The binder covers a patch of the target formed by two helices and a loop. One helix offers a hydrophobic face flanked by charged residues, the other is acidic, and the loop is built around prolines and a glycine. The target is a UDP-glucuronosyltransferase from Apocrita, or possibly one domain of it, and the binder is a nanobody.

Target sequence: MAIETLPREALLAFYASFAKIAPVKVLMKCSNTTKLPPGLPSNVMTLPWIQQIAVLRHKNTRVFITHGGLMGTQEAFYYGIPMIGIPVFADQIKNVRILVNKNMACMLNPDNINEETVDAALNALLKDPKYR

Starting nanobody: QVQLQESGGGLVQPGGSLRLSCAASGSISSFNTVGWYRQPPGKQREWVATIFRSGTISYADSVKGRFAISRDNAKNTVYLQMNDLKPEDTAVYYCNAYRGGVDSWGQGTQVTVSS

Folding the sequences together gives this model.
């Protein structure tokens, strides 16, 4: 799922939460930045393509935000990177639930993305020791 | 429907300061965002600064460090403090509030930075 296809309210919630975690940097895949609402925080960098395995392997990577596809979640799990899962389809929901039960993910319902739910997920993964 | 009214624009020399105000006819605390845009002469409207509902703030790169956005929820007012003004900052400045798929805009206030 391309992040620029999320509803404007959801994107704005992510913007606000990303701004709050500065100086933590956010790398966001976006092929068409003209579709993004204004307000992108300065700690967020967009790229049309990201070398995902190289990023997940990097010692400074702390959180992976994903829809819950099997390959991406297995890669992040292998490198010990906790995840925020935003599942849309049934197999993604199942994948993310397994990771939640293993203390490797927080689930965000796509229908309930707001500043409060994004903040809670980010703060949990960045601060709670149970996710390491 | 919220009504927005800007004030505080004017003529200022480079390096000077102005403070813009945006009075809202109703509560601004419920909006997903409130913020400022500007339209330079002959150009498209561009984003300047945003306050998200929780109070988190974001700025366009061109104004970062020089402009400060704030709000007073009790007065239903949004402010833009503009310091170290440059000729490139010359524009009509618009207040904006966004909620539930609907943007509300003020009428605009002219800011001119000129020797």
């Amino acid at each position: 799922m391309a992040i620029e296809t999320l509803p404007r309210e959801a994107l704005l919630a992510f913007y606000a939460s990303f701004a709050k975690i500065a100086p933590v940097k956010v790398l966001m895949k976006c092929s068409n930045t003209t579709k993004l609402p204004p307000g992108l925080p300065s700690n967020v960098m967009t790229l049309p393509w990201i070398q995902q395995i190289a990023v997940l392997r990097h010692k400074n990577t702390r959180v992976f935000i994903t829809h819950g596809g099997l390959m991406g979640t297995q890669e992040a799990f292998y490198y010990g990177i906790p995840m925020i899962g935003i599942p849309v389809f049934a197999d993604q929901i199942k994948n993310v639930r397994i990771l939640v039960n293993k203390n490797m993910a927080c689930m965000l319902n796509p229908d309930n993305i707001n500043e409060e739910t994004v903040d809670a997920a980010l703060n949990a993964l960045l601060k709670d020791p149970k996710y390491r | 429907q919220v009504q927005l009214q800007e004030s505080g624009g004017g003529l200022v020399q480079p390096g000077g300061s102005l403070r813009l105000s945006c009075a809202a006819s109703g509560s601004i605390s419920s909006f997903n965002t409130v913020g400022w845009y500007r339209q330079p002469p002959g150009k498209q409207r561009e984003w300047v600064a945003t306050i998200f509902r929780s109070g988190t703030i974001s700025y366009a790169d061109s104004v970062k460090g020089r402009f400060a956005i704030s709000r007073d929820n009790a007065k239903n007012t949004v402010y833009l403090q503009m310091n170290d003004l440059k000729p490139e900052d010359t524009a009509v400045y618009y207040c904006n509030a966004y909620r539930g798929g609907v943007d509300s805009w003020g009428q605009g206030t002219q800011v001119t930075v000129s020797s």

All structures and binding effects here are computed by a model, and none is measured. Residues are numbered sequentially along each chain, with no antibody numbering scheme. Each trial edits the parent, the best nanobody so far, and is compared with it.

At the start, the binder's T33, F52 and T56 lie along the target's first helix, from L12 to K20, while CDR3 meets R8 and E9. The binder's R53 and S54 engage the acidic helix at E115 and E116. Its S58 and framework residues Y37, W47 and K64 meet the target's loop, P38 to S42.

Would T33S with S58T hurt the binder's grip on the target? No, the pair is predicted to improve it. In CDR2, T58 keeps the serine's hydrogen bond to the backbone of target G39 and adds contact with P41, plausibly through its extra methyl group. In CDR1, S33 loses a methyl and now only grazes target L12. The gain at the loop may outweigh that loss, though neither edit is tried alone. Both enter the parent.

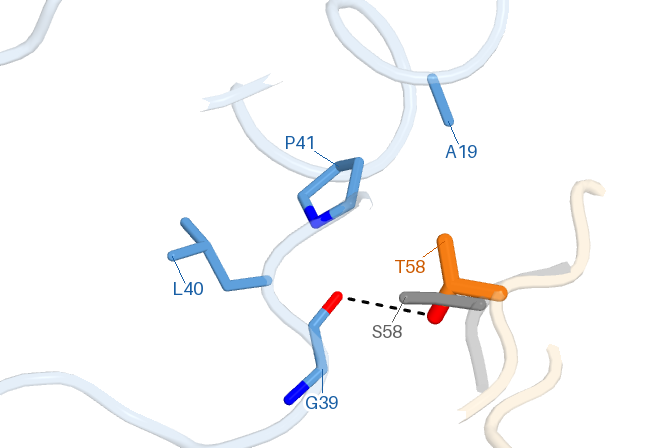
S58T beside target G39, L40 and P41, with the old side chain gray, the new one orange and target residues blue. These views use one predicted model apiece and draw its polar contacts as dashes; the text goes by what most predictions agree on, which may be fewer bonds.

S54D with Y98T: keep or toss, binding-wise? Toss; predicted binding is far worse, and the model cannot place the binder reliably. The parent's S54 in CDR2 hydrogen-bonds to target E115, which an aspartate would likely repel. Y98 in CDR3 lies across target R8, E9 and L12 and hydrogen-bonds to E9, a reach that threonine lacks. Either edit could be responsible.

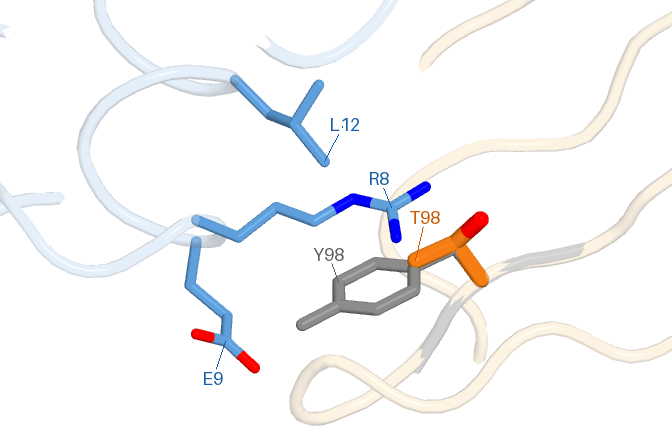
Y98T near target R8, E9 and L12, with the variant laid onto the parent's pose.

Could S33R with S54R weaken the interaction? Yes, it likely weakens it greatly, leaving no dependable binding position. Arginine might seem a natural partner for target E115, but it replaces a short serine already hydrogen-bonded there and may not fit. At binder position 33, it brings bulk and charge next to the target's hydrophobic L12.

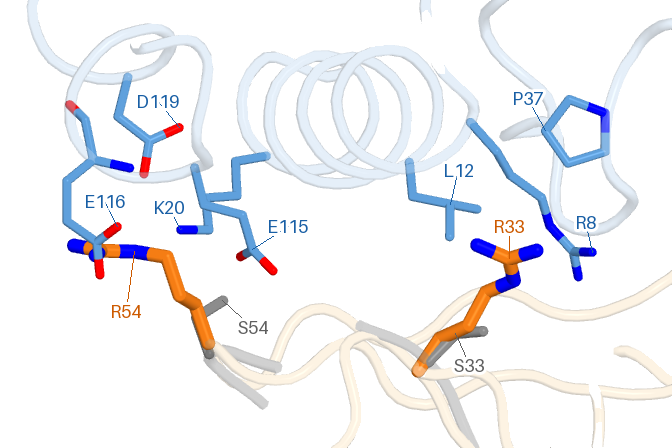
S54R and S33R laid onto the parent's pose, near target R8, L12, K20, E115 and E116.

Would N32Y with S54G loosen the binder's hold? Yes, the prediction is much weaker binding, with the arrangement of the complex uncertain. N32 in CDR1 only brushes target E9 and L12, and a tyrosine ring may be too large there. Glycine removes the hydroxyl with which S54 bonds to target E115 and could make CDR2 more flexible.

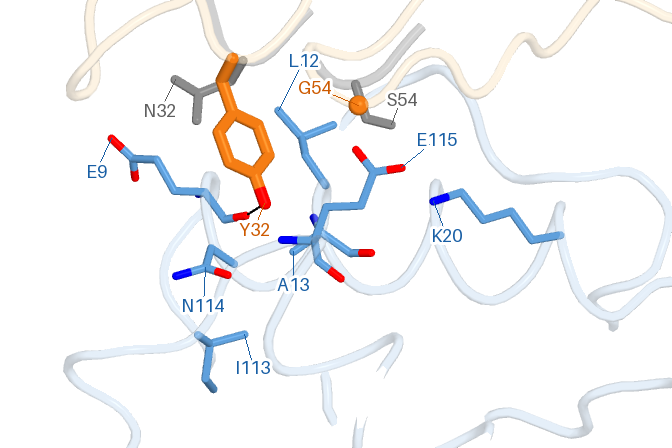
N32Y and S54G with target E9, L12, K20 and E115.

Keep or toss N32Y with G101N? Toss; computed binding falls sharply and no trustworthy complex emerges. The parent's G101 in CDR3 hydrogen-bonds to target E9 through its backbone. Adding a side chain could crowd that close approach or change the loop's shape, but N32Y may be to blame as well.

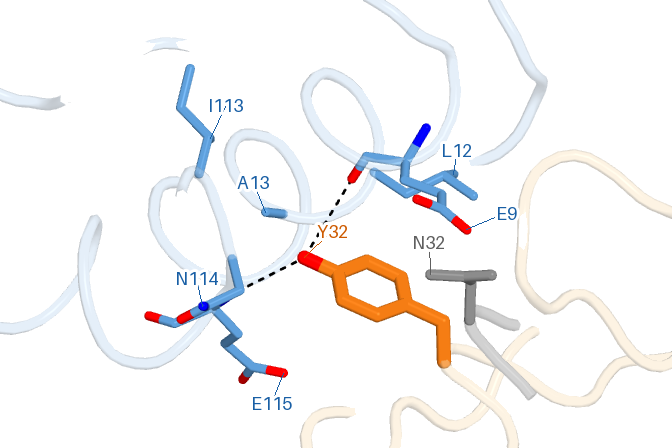
N32Y with target E9, L12 and A13.

Could N32K with T56P weaken the interaction? Yes, it is predicted to, although the binder keeps a defined position. K32 gains close contact and a salt bridge with target E9, and the binder's T58 settles against G39 and L40. In CDR2, however, P56 retains only target K20, whereas threonine also touched A16. The binder's R53 also loses its backbone hydrogen bond to target E115 and its salt bridge with E116. The new salt bridge apparently does not repay these losses, and the parent stays.

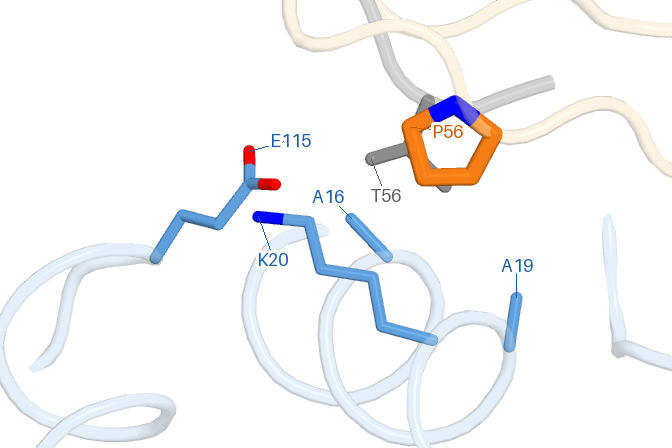
T56P with target A16, A19, K20 and E115.

Would F52V with S54R hurt the grip? Yes, badly, according to the model, which finds no convincing placement. F52 in CDR2 rests its ring on target L12, Y15 and A16, the hydrophobic middle of the site. Valine is also hydrophobic but probably too short to cover them, and arginine again removes the hydroxyl facing target E115.

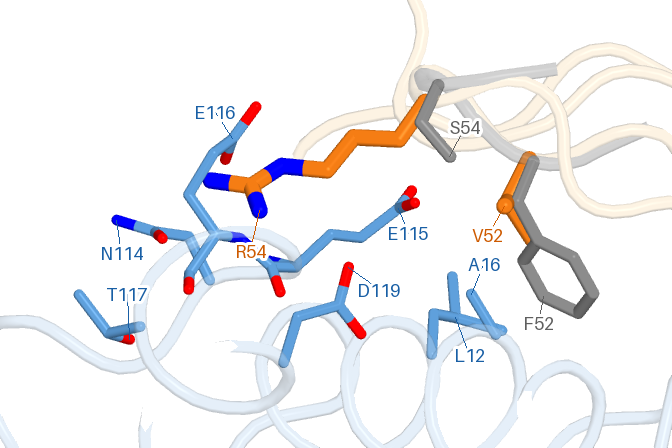
F52V and S54R laid onto the parent's pose, near target L12, A16, E115 and E116.

N32R with F52L: keep or toss? Toss; expected binding is far poorer and the binder's position is unresolved. Leucine comes closer than valine to the size of F52, but it lacks the flat face that meets the target's helix. Arginine at binder position 32 could in principle pair with target E9, yet no benefit shows in this combination.

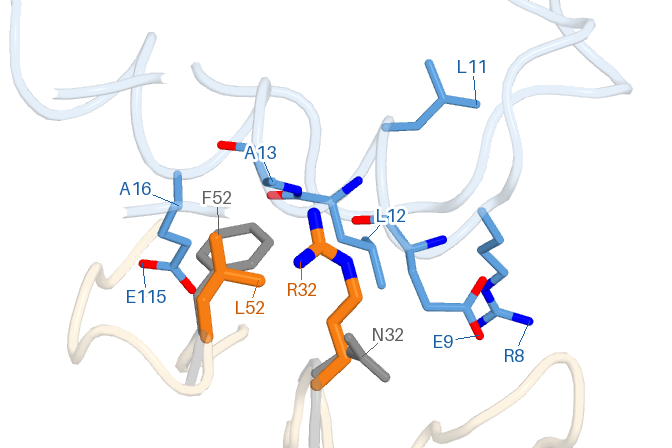
F52L and N32R laid onto the parent's pose, near target E9, L12 and A16.

Could S33Q with F52Y weaken the interaction? Yes, it likely does so severely, and the modelled complex is unreliable. Tyrosine preserves the ring of F52 but adds a hydroxyl, which may lack room or a partner among target L12, Y15 and A16. Glutamine puts a longer polar chain beside the same L12, so the tyrosine cannot be judged separately.

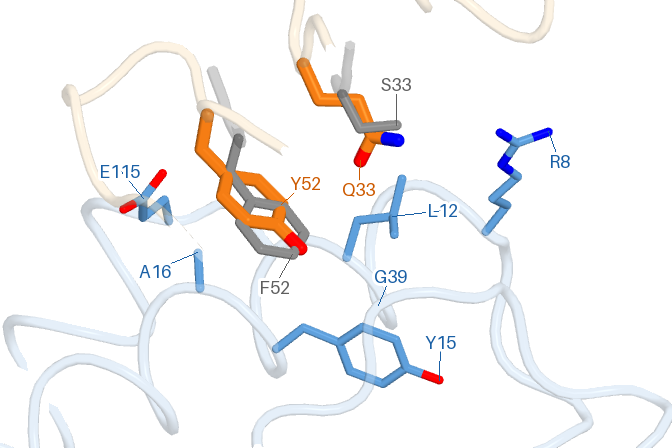
F52Y and S33Q with target L12, Y15 and A16.

Would N32G with F52L cost the binder its hold? Yes, predicted binding drops steeply, with no settled docking. Glycine removes only the light touch of N32 on target E9 and L12, so crowding at that position cannot be the explanation. The loss of the F52 ring is a reasonable suspect, though glycine might also unsettle CDR1.

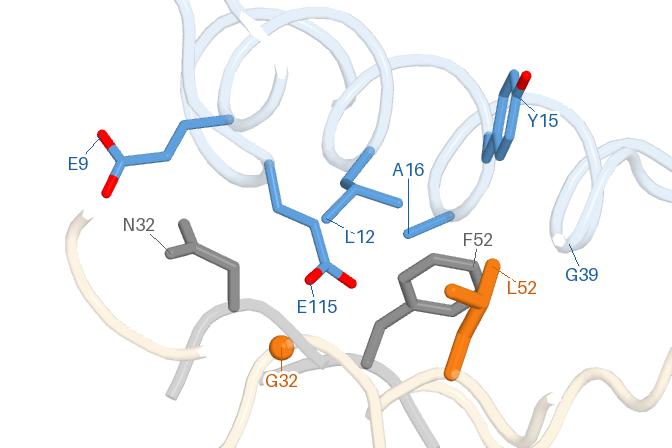
F52L and N32G with target E9, L12, Y15 and A16.

Keep or toss S54I with Y98N? Toss; the model expects far weaker binding and cannot fix the binder's orientation. Isoleucine offers no side-chain hydrogen bond to target E115. Asparagine can form hydrogen bonds, but it probably cannot both reach target E9 and cover R8 and L12 as Y98 does.

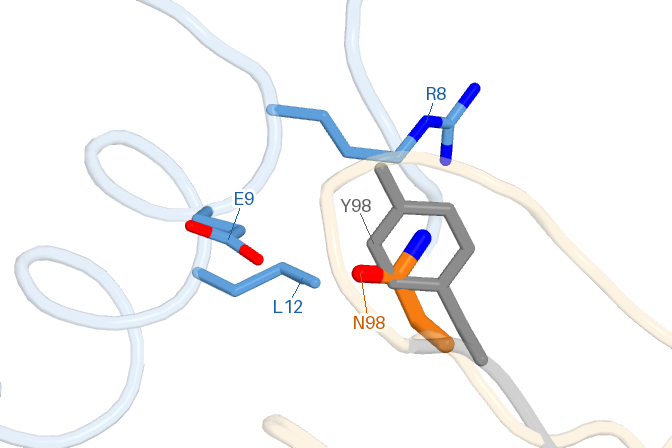
Y98N with target R8, E9 and L12.

Could R53H with T56Q weaken the interaction? Yes, very much so in the prediction, which yields no credible complex. R53 in CDR2 forms a salt bridge with target E116, and histidine, shorter and mostly uncharged, is a poor substitute. Glutamine replaces the compact T56 with a longer chain where the binder runs close to target A16 and K20.

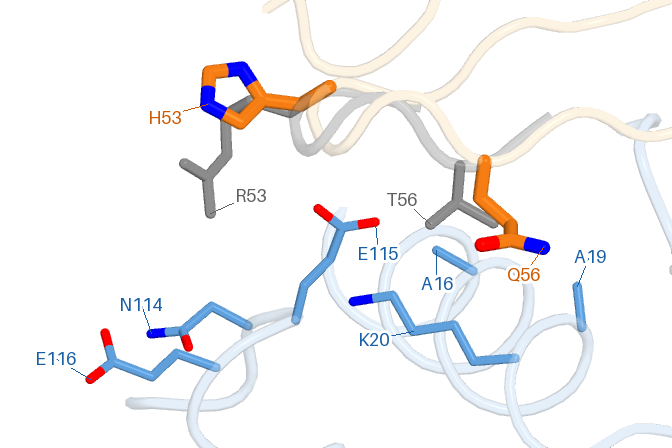
T56Q and R53H with target A16, K20, E115 and E116.

Would N32R with T58V hurt the grip? Yes, computed binding is much worse and the placement doubtful. Valine has nearly the shape of threonine and might still touch target P41, but it has no hydroxyl for the backbone of G39. That suggests the hydrogen bond matters, although N32R has already appeared in a losing pair and could explain the result itself.

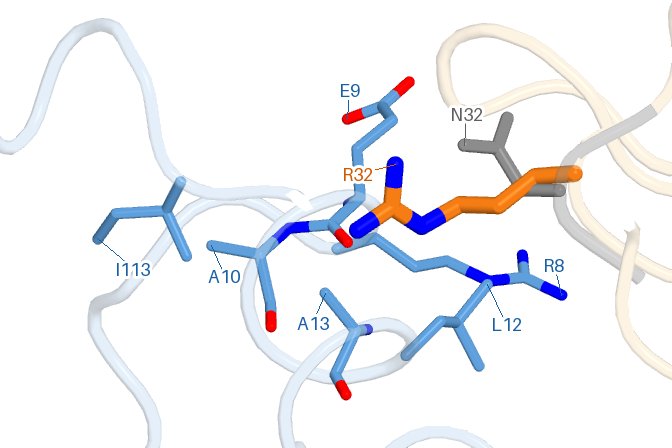
N32R laid onto the parent's pose, near target R8, E9, L12 and A13.

N32R with S54K: keep or toss? Toss; predicted binding suffers heavily, and no binding mode is well supported. Both edits put positive charge near target glutamates, E9 for position 32 and E115 for position 54. Opposite charges appear insufficient when long chains replace short ones, and lysine gives up the serine hydroxyl while approaching the target's own positive K20.

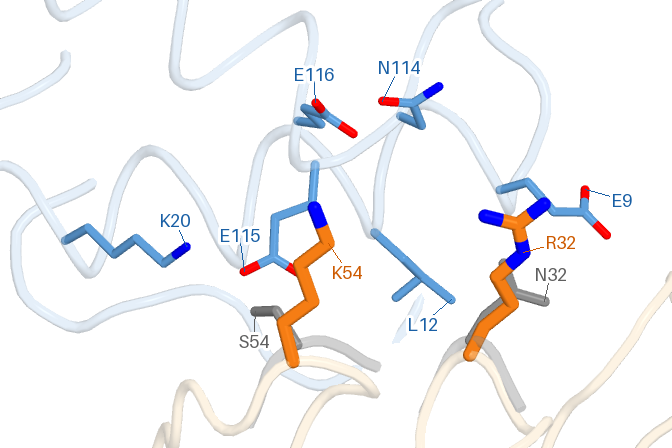
S54K and N32R with target E9, K20, E115 and E116.

Could R53H with T56H weaken the interaction? Yes, a large loss is expected, again without a reliable structure. The salt bridge from R53 to target E116 is presumably forfeited, and a histidine ring may crowd target A16 and K20. Because R53H accompanies both glutamine and histidine at position 56, neither of those can be blamed independently.

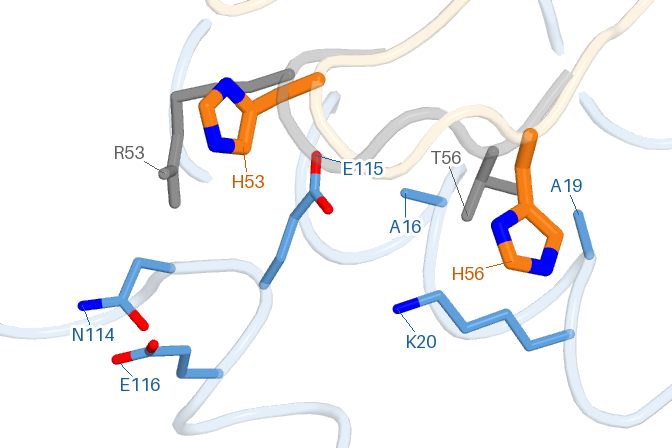
T56H and R53H with target A16, K20, E115 and E116.

Would S30I with T56P hurt the binder's grip? No, it is predicted to improve it. Position 30 in CDR1 makes no lasting contact with the target as either serine or isoleucine. P56 touches target A16 and K20, just as threonine did, so these contacts do not explain the gain. Proline may stiffen CDR2, or I30 may act indirectly. The earlier setback with T56P therefore seems to depend on its context, which included N32K. S30I and T56P both join the parent.

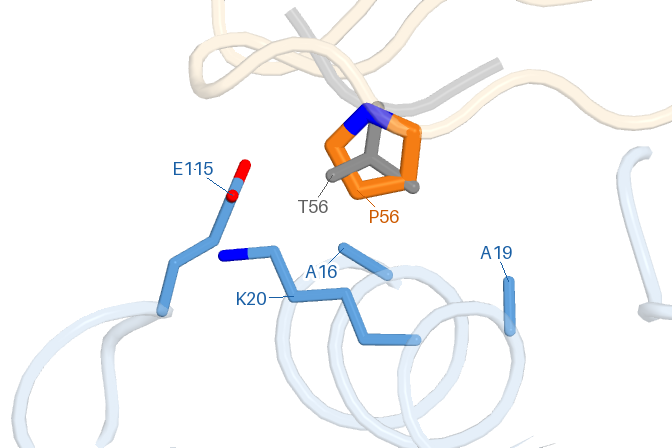
T56P beside target A16, A19, K20 and E115.

Keep or toss Y98R with D103W? Toss; modelled binding is far worse and the binder has no clear resting place. Tryptophan cannot form the salt bridge that D103 in CDR3 makes with target R8. Arginine at binder position 98 might attract target E9, but it sacrifices the ring lying over L12 and brings a like charge close to R8.

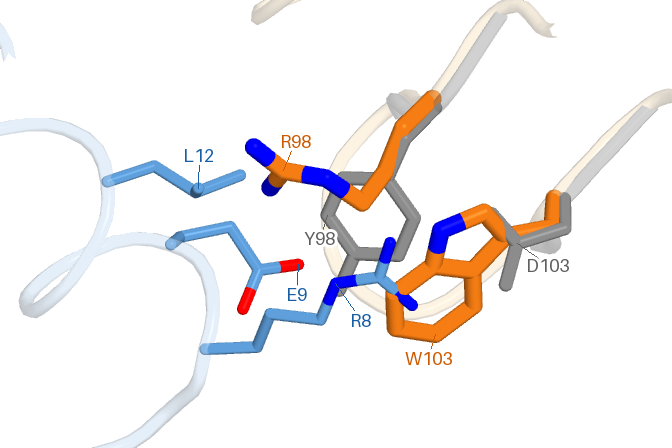
Y98R and D103W laid onto the parent's pose, near target R8, E9 and L12.

Could S33T with S54T weaken the interaction? Unlikely; the pair should strengthen it. T33 restores the starting residue and its firmer contact with target L12. The parent's S54 now hydrogen-bonds to target K20 as well as E115, and T54 preserves those bonds, including the backbone bond to E115, while fitting more snugly against that glutamate. Each edit adds a methyl and keeps a hydroxyl, and either or both may supply the gain. Both are carried forward.

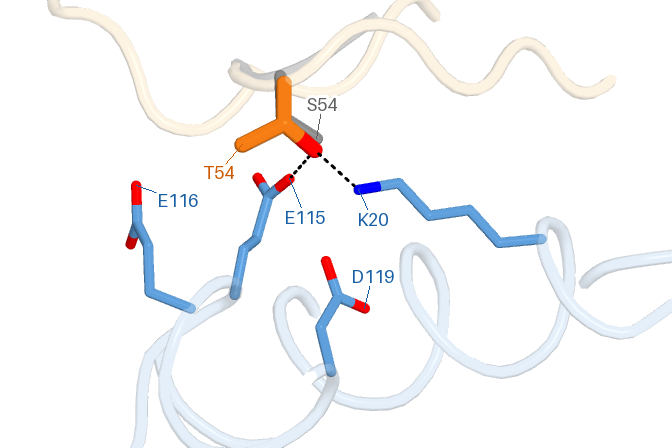
S54T with target K20, E115, E116 and D119.

This design is the best overall, with a confidently modelled interface and far better predicted binding than the start. It carries S30I, S54T, T56P and S58T, with position 33 back to threonine.

Final nanobody: QVQLQESGGGLVQPGGSLRLSCAASGSISIFNTVGWYRQPPGKQREWVATIFRTGPITYADSVKGRFAISRDNAKNTVYLQMNDLKPEDTAVYYCNAYRGGVDSWGQGTQVTVSS

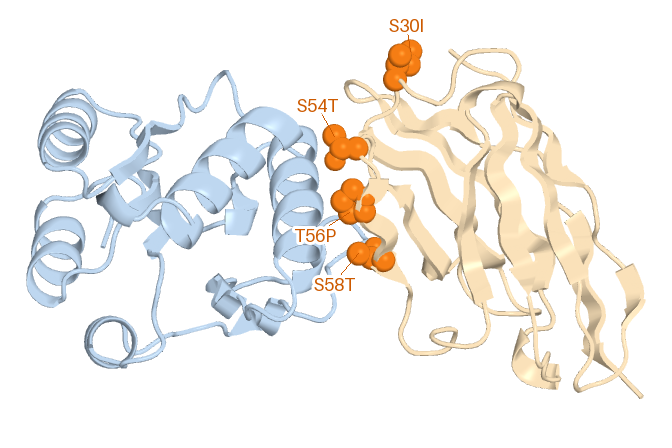
The whole final complex, with the target pale blue, the binder pale orange and side chains that differ from the start as orange spheres.

The predictions favor covering the target's L12, Y15 and A16 with phenylalanine at binder position 52, supported by a small residue such as threonine at 33. At the acidic helix, they favor arginine at 53 for target E116 and a short hydroxyl-bearing residue at 54 for E115 and K20. A compact proline or threonine suits position 56. At the target's loop, the best design uses T58 to bond to G39 and touch P41, with framework Y37 and W47 against P38. In CDR3, it retains Y98 across target R8, E9 and L12, G101 for a backbone bond to E9, and D103 to pair with R8.

The predictions disfavor pairs that replace N32, F52, R53 or Y98, put a long chain at 33, or remove the hydroxyl at 54 or 58. Since every edit comes with a partner, these preferences are inferences. Overall, the model favors small additions that preserve existing hydrogen bonds over long, charged side chains placed near an opposite charge.